Target, a glutaredoxin family protein from a Chloroflexota bacterium: MAEIRGYVEGSHAEHEVLLYALSTCIWCRKTRQFLESEGVAFKFVYVDLVDPEERKAIRKHIRQFSDRMAFPTLIVDDEKCIVGVKPDAIKARLGL

Starting design, a 63-residue minibinder: DEFEELREYISRQLLETDGEEFEEYYRLYRLLEIAAQTKDKEERERIIEEIIREIRRIAARNQ

Structure prediction before any mutation:
Amino acid sequence: MAEIRGYVEGSHAEHEVLLYALSTCIWCRKTRQFLESEGVAFKFVYVDLVDPEERKAIRKHIRQFSDRMAFPTLIVDDEKCIVGVKPDAIKARLGL
Amino acid sequence: DEFEELREYISRQLLETDGEEFEEYYRLYRLLEIAAQTKDKEERERIIEEIIREIRRIAARNQ
Repeated sequence: MAEIRGYVEGSHAEHEVLLYALSTCIWCRKTRQFLESEGVAFKFVYVDLVDPEERKAIRKHIRQFSDRMAFPTLIVDDEKCIVGVKPDAIKARLGL
Repeated sequence: DEFEELREYISRQLLETDGEEFEEYYRLYRLLEIAAQTKDKEERERIIEEIIREIRRIAARNQ
């Protein structure tokens, strides 16, 4: 069965990092690969695989930080949302 | 930037819809990814035009 959500270990675990993604999305794969290559610990959720009620909750969660919607979206420390493929912004936010 | 506008619009729909409408927008999202990887300009433009046409069709149905 495909994993709907999970946690990837990493040596950089100073921040809480949550990745919202689509399971078939090329842009999301690039961001996940970037996080892994930088050694960042992160949680992920595949939004296309969760039920509609959880998808509504995810929308509300993202809306706390951003009016923009795109995949992937990264939420850091439940304080900051990075929307889209933004490796430089991720590095700056995480102190990499 | 028409590509980024489409990407953001479709992404919003994926977060705001369910059932058949979600599946329709997910198909359009995958088409947009194909367009992004299509080197032939004419074919890429045809795919983008199809995406826009389908978005308009779905939106018209919800009036």

The target site combined a largely hydrophobic patch (L22, C25, I26, W27, M69, A70, F71) with polar T24 and D48 and an arginine-rich flank (R55, R59, R63, R68). The binder met it with its first two helices and the loop between them. Nothing was measured in the lab: every structure and outcome was a computed prediction.

## Variant 1: R7K, E33Q

Predicted affinity for the R7K, E33Q variant went up sharply, making it the incumbent. In binder helix 2, Q33 kept the glutamate's hydrogen bond to the target's I26 backbone and added one to the T24 backbone, plausibly because an amide can donate as well as accept. In helix 1, K7 stayed against target W27 but lost the arginine's bond to the F71 backbone. Neither change was tested alone.

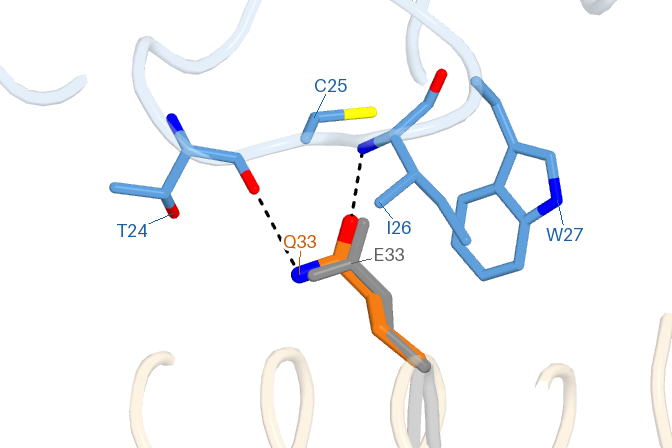
E33Q, with the old side chain in gray, the new one in orange and target T24, C25, I26 and W27 in blue. These views use one predicted model apiece and draw its polar contacts as dashes; some don't hold up in repeat predictions, and the text doesn't count them.

## Variant 2: E8D, D18E

The binder was altered by E8D and D18E, and its predicted grip loosened, so the incumbent stayed. In helix 1, the shorter D8 traded a salt bridge with target R68 for a hydrogen bond to the M69 backbone. Binder loop residue 18 still touched target P52. The lost bridge may have mattered, but the pairing left that uncertain.

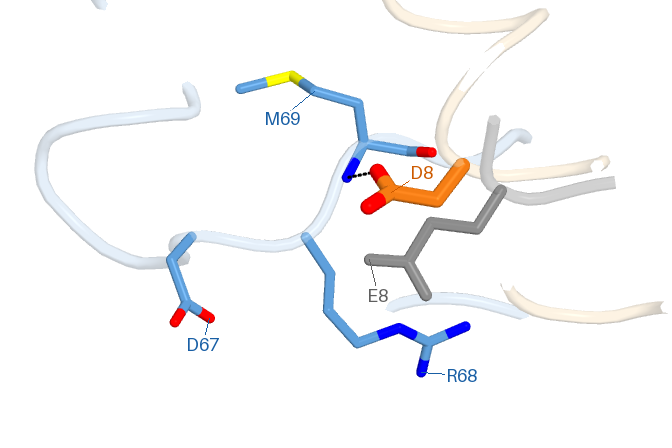
E8D beside target D67, R68 and M69.

## Variant 3: L15F, Y26T

With L15F and Y26T introduced, modelled affinity fell, and both were dropped. In binder helix 1, F15 retained the leucine's contacts and also reached target V47, I58 and I62. In helix 2, T26 lost all of the tyrosine's steady contacts, including hydrogen bonds to target T24 and D48. Either that loss or the bulk of F15 could have been responsible.

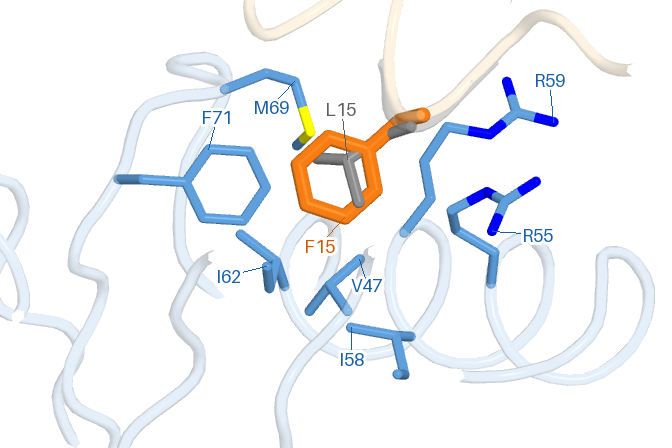
L15F among target V47, I58, R59, I62, M69 and F71.

## Variant 4: R12D, D18E

The R12D, D18E variant was predicted to perform better than the incumbent and replaced it. In binder helix 1, R12 had bonded to the target's D67 backbone but sat near the like charge of R63. D12 instead formed salt bridges with target R59 and R63, while binder residue 18 remained against target P52. Turning repulsion into attraction was the likelier cause, though it was not isolated.

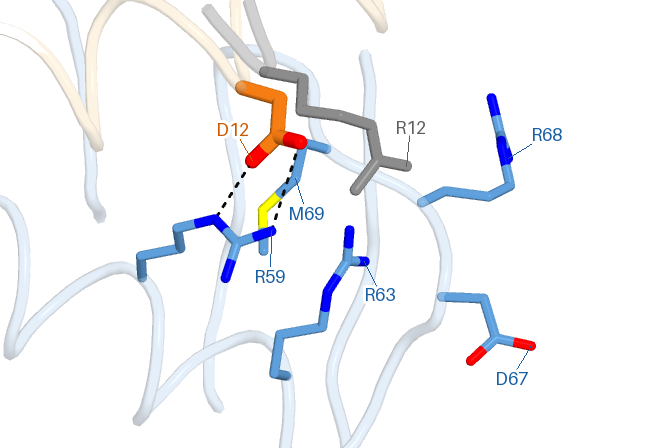
R12D near target R59, R63, D67 and M69.

## Variant 5: T17W, E18I

Predicted affinity for the T17W, E18I variant went down steeply, and it was discarded. In the binder loop, T17 had hydrogen-bonded through its backbone to target R55, which W17 only grazed. Binder L14 lost its own backbone bond to that arginine, while I18 kept the contact with target P52. The bulky hydrophobic pair may have disturbed the turn that presented these backbone groups.

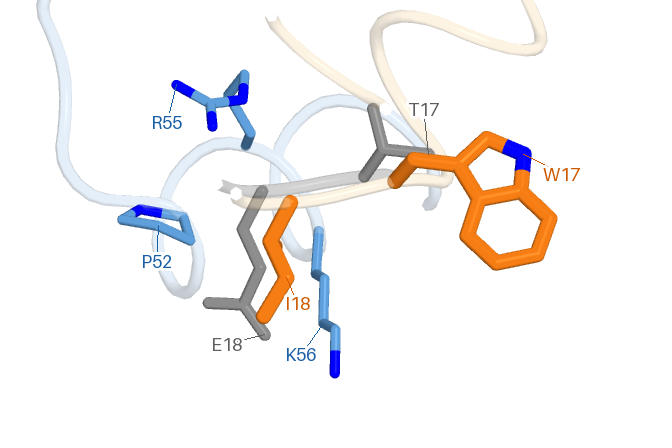
T17W and E18I beside target P52, R55 and K56.

## Variant 6: E16L, K41A

E16L and K41A left the binder's predicted grip about as it was, and neither was kept. At the end of helix 1, L16 still leaned on target R59 but could not form the glutamate's salt bridge, suggesting that the bridge contributed little. Binder position 41, in helix 3, had no lasting target contact with either side chain.

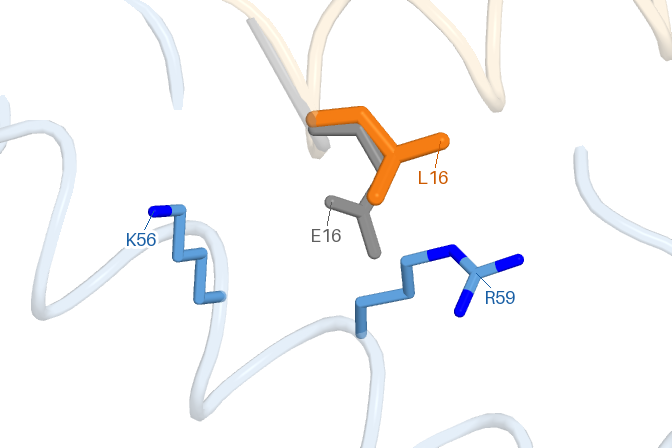
E16L near target K56 and R59.

## Variant 7: E16L, R30L

With E16L and R30L introduced, computed affinity held roughly steady, and the incumbent remained. Binder L16 again gave up the salt bridge to target R59 while staying in contact. In helix 2, R30 had made no steady contact and L30 merely brushed target T24, probably burying too little surface to help.

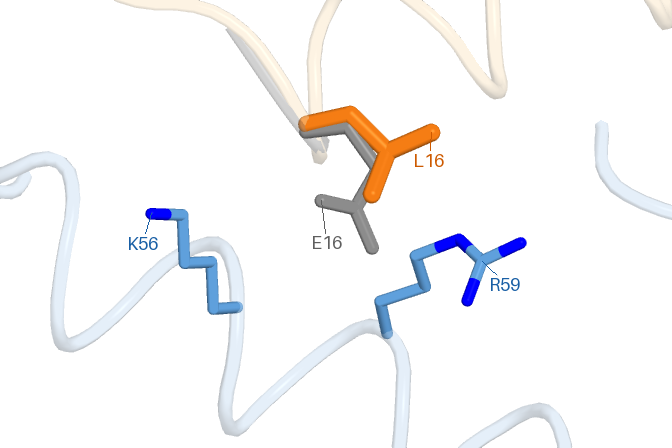
E16L alongside target K56 and R59.

## Variant 8: Y26V, Q33L

The Y26V, Q33L variant was predicted to perform far worse than the incumbent and was dropped. Binder V26 lost the tyrosine's bonds to target T24 and D48. Binder L33 still lay against target C25 and W27, but its nonpolar side chain could not bond to the T24 and I26 backbone. Leaving those polar groups without binder partners was a plausible cause.

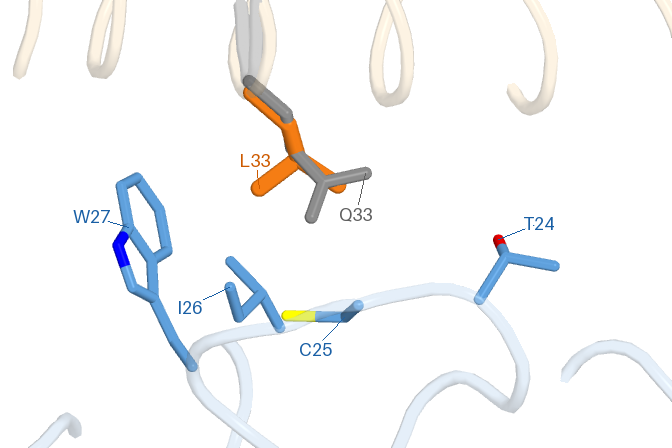
Q33L beside target T24, C25, I26 and W27.

## Variant 9: E8R, D12A

Predicted affinity for the E8R, D12A variant went down, so it was set aside. Binder R8 put a positive charge beside target R68, where the glutamate had formed a salt bridge. Binder A12 still touched target M69 but lost the bridges to R59 and R63. Both changes presumably spoiled the charge match with this basic flank.

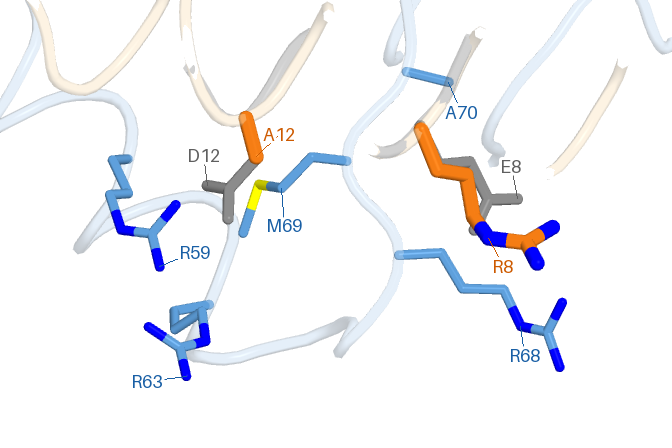
E8R and D12A near target R59, R63, R68 and M69.

## Variant 10: E4R, E16D

The binder was altered by E4R and E16D, and its modelled grip stayed about the same, so neither was adopted. In helix 1, E4 had scarcely reached target R68, and R4 placed a like charge nearby, perhaps too exposed to matter. Binder D16 kept contact with target R59 without the salt bridge.

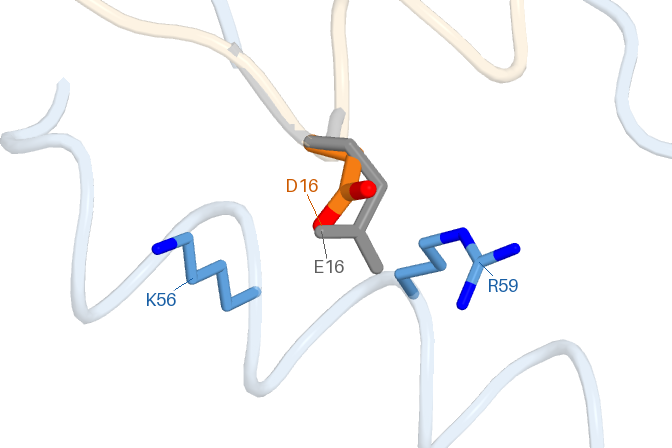
E16D near target K56 and R59.

## Variant 11: R27E, Q37A

With R27E and Q37A introduced in helix 2, predicted affinity held about level, and the incumbent stood. Binder position 27 had no steady target contact before or after. A37 lost the glutamine's contact with target I26, and binder Q33 lost both its packing there and its bond to the target's T24 backbone. These contacts appeared dispensable here.

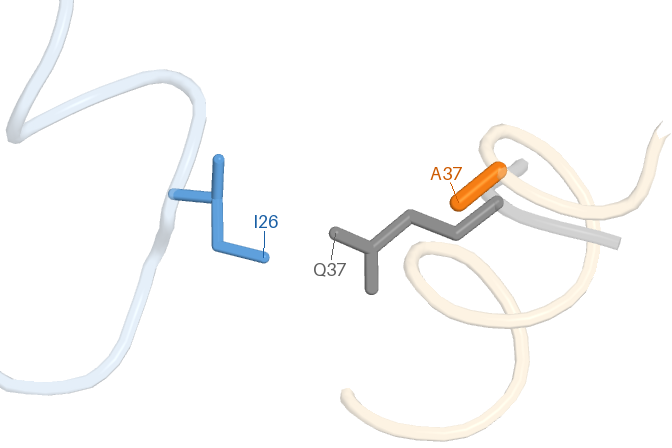
Q37A beside target I26.

## Variant 12: S11L, Y29F

The S11L, Y29F variant performed far worse than the incumbent in the prediction and was rejected. Binder L11 touched target M69, A70 and F71 just as serine had, and binder F29 still met target L22, C25 and W27. These contacts did not explain the drop. Crowding by leucine, hinted at by binder F3 leaving target W27, or loss of the tyrosine hydroxyl could have contributed.

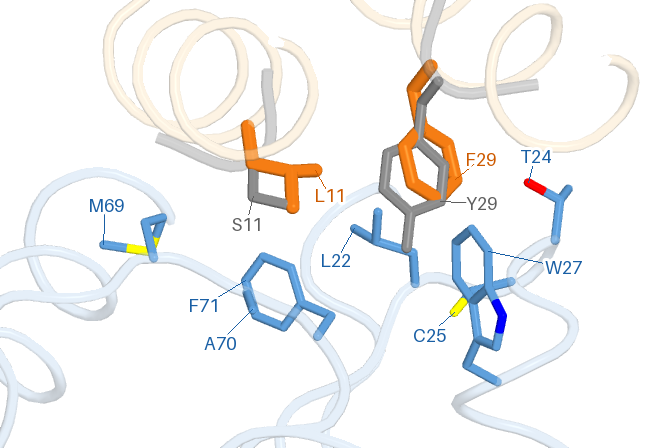
S11L and Y29F among target L22, C25, W27, M69, A70 and F71.

## Variant 13: E8P, E16A

Predicted affinity for the E8P, E16A variant went down, and it was not kept. Binder P8 and A16 still touched target R68 and R59, respectively, but both salt bridges were gone. Since other replacements of binder E16 had been tolerated, proline was the likelier cause: it removed a charge and also tends to distort helices.

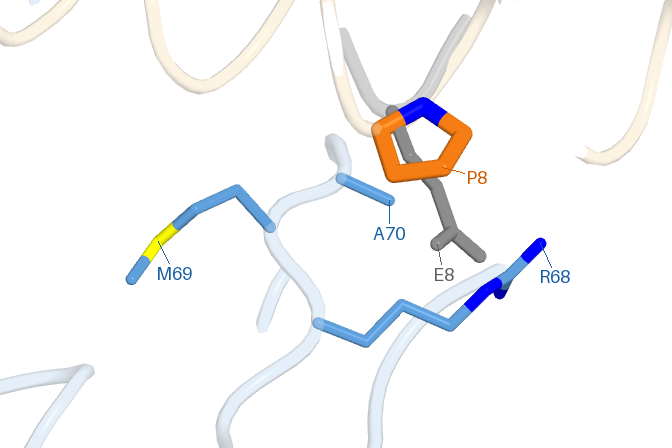
E8P beside target R68, M69 and A70.

## Variant 14: D12E, Y26H

D12E and Y26H loosened the binder's predicted grip, and both were dropped. The longer E12 preserved the bridges to target R59 and R63 but no longer rested on M69. Binder H26 kept a hydrogen bond to target T24 and lost the one to D48. Side-chain reach may have mattered at either position.

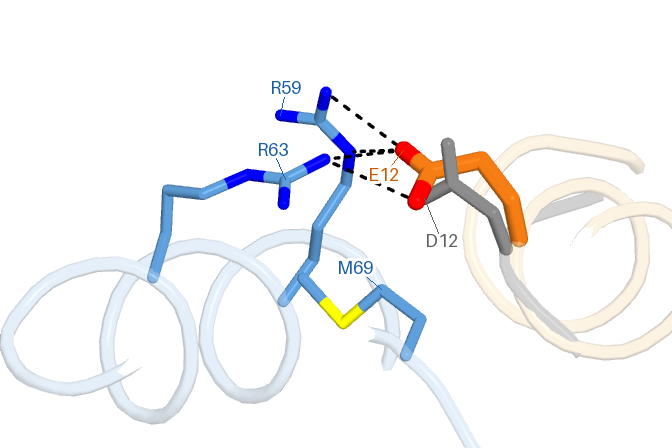
D12E near target R59, R63 and M69.

## Variant 15: E16Y, A36F

With E16Y and A36F introduced, modelled affinity was essentially steady, and the incumbent stayed. Binder Y16 lay against target R59 without the former salt bridge. In helix 2, A36 had only grazed target W27, whereas F36 packed against both I26 and W27. The added hydrophobic contact brought no evident net benefit.

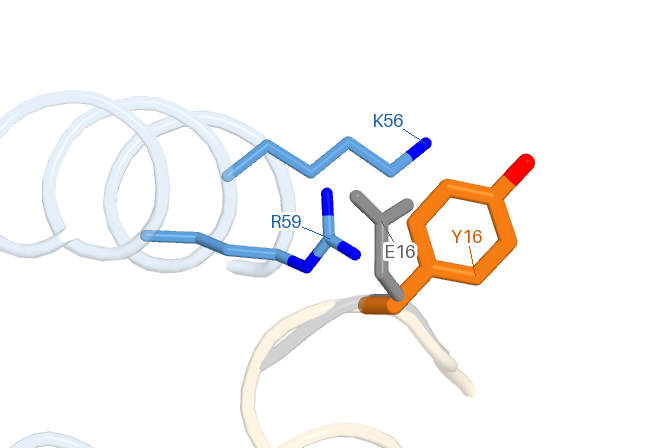
E16Y near target K56 and R59.

## Variant 16: E8D, Y26L

The E8D, Y26L variant was predicted to perform on par with the incumbent and was not adopted. Binder D8 again swapped the bridge to target R68 for a bond to the M69 backbone. Binder L26 lost the tyrosine's hydrogen bonds and only skimmed target L22 and D48. Neither the bridge nor those bonds therefore seemed essential, and the contacts did not explain why earlier variants at these positions had fared worse.

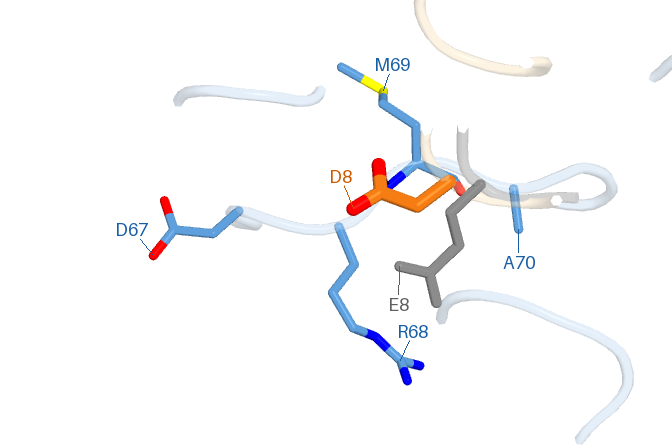
E8D beside target D67, R68, M69 and A70.

## Final design

The best design was variant 4, which carried R7K, R12D, D18E and E33Q and was predicted to bind far better than the start, with a confidently modelled interface.

Final sequence: DEFEELKEYISDQLLETEGEEFEEYYRLYRLLQIAAQTKDKEERERIIEEIIREIRRIAARNQ

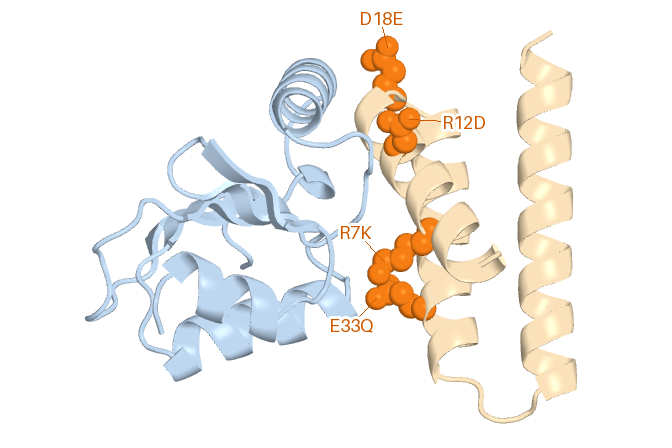
The final complex, with the target in pale blue, the binder in pale orange and side chains that differ from the start as orange spheres.

## What the target wanted

The predictions favored acidic binder residues facing the arginine flank, especially D12 at target R59 and R63, supported by E8 at target R68. They also favored an amide, binder Q33, against the target backbone around I26. Binder F3, K7, L15 and Y29 covered the hydrophobic surface, small S11 sat against target M69, A70 and F71, and the backbone of binder L14 and T17 held target R55. Tyrosine was the safest choice at binder position 26, although leucine was tolerated in one pairing.

Because changes came in pairs, the warnings remained tentative. In the binder, the predictions disfavored bulky hydrophobic residues at 17 and 18, S11L with Y29F, and Q33L with Y26V. Arginine or proline at 8, replacement of D12, and L15F with Y26T accompanied smaller losses. Binder position 16 accepted varied side chains, and changes at 4, 27, 30, 36, 37 and 41 made little predicted difference.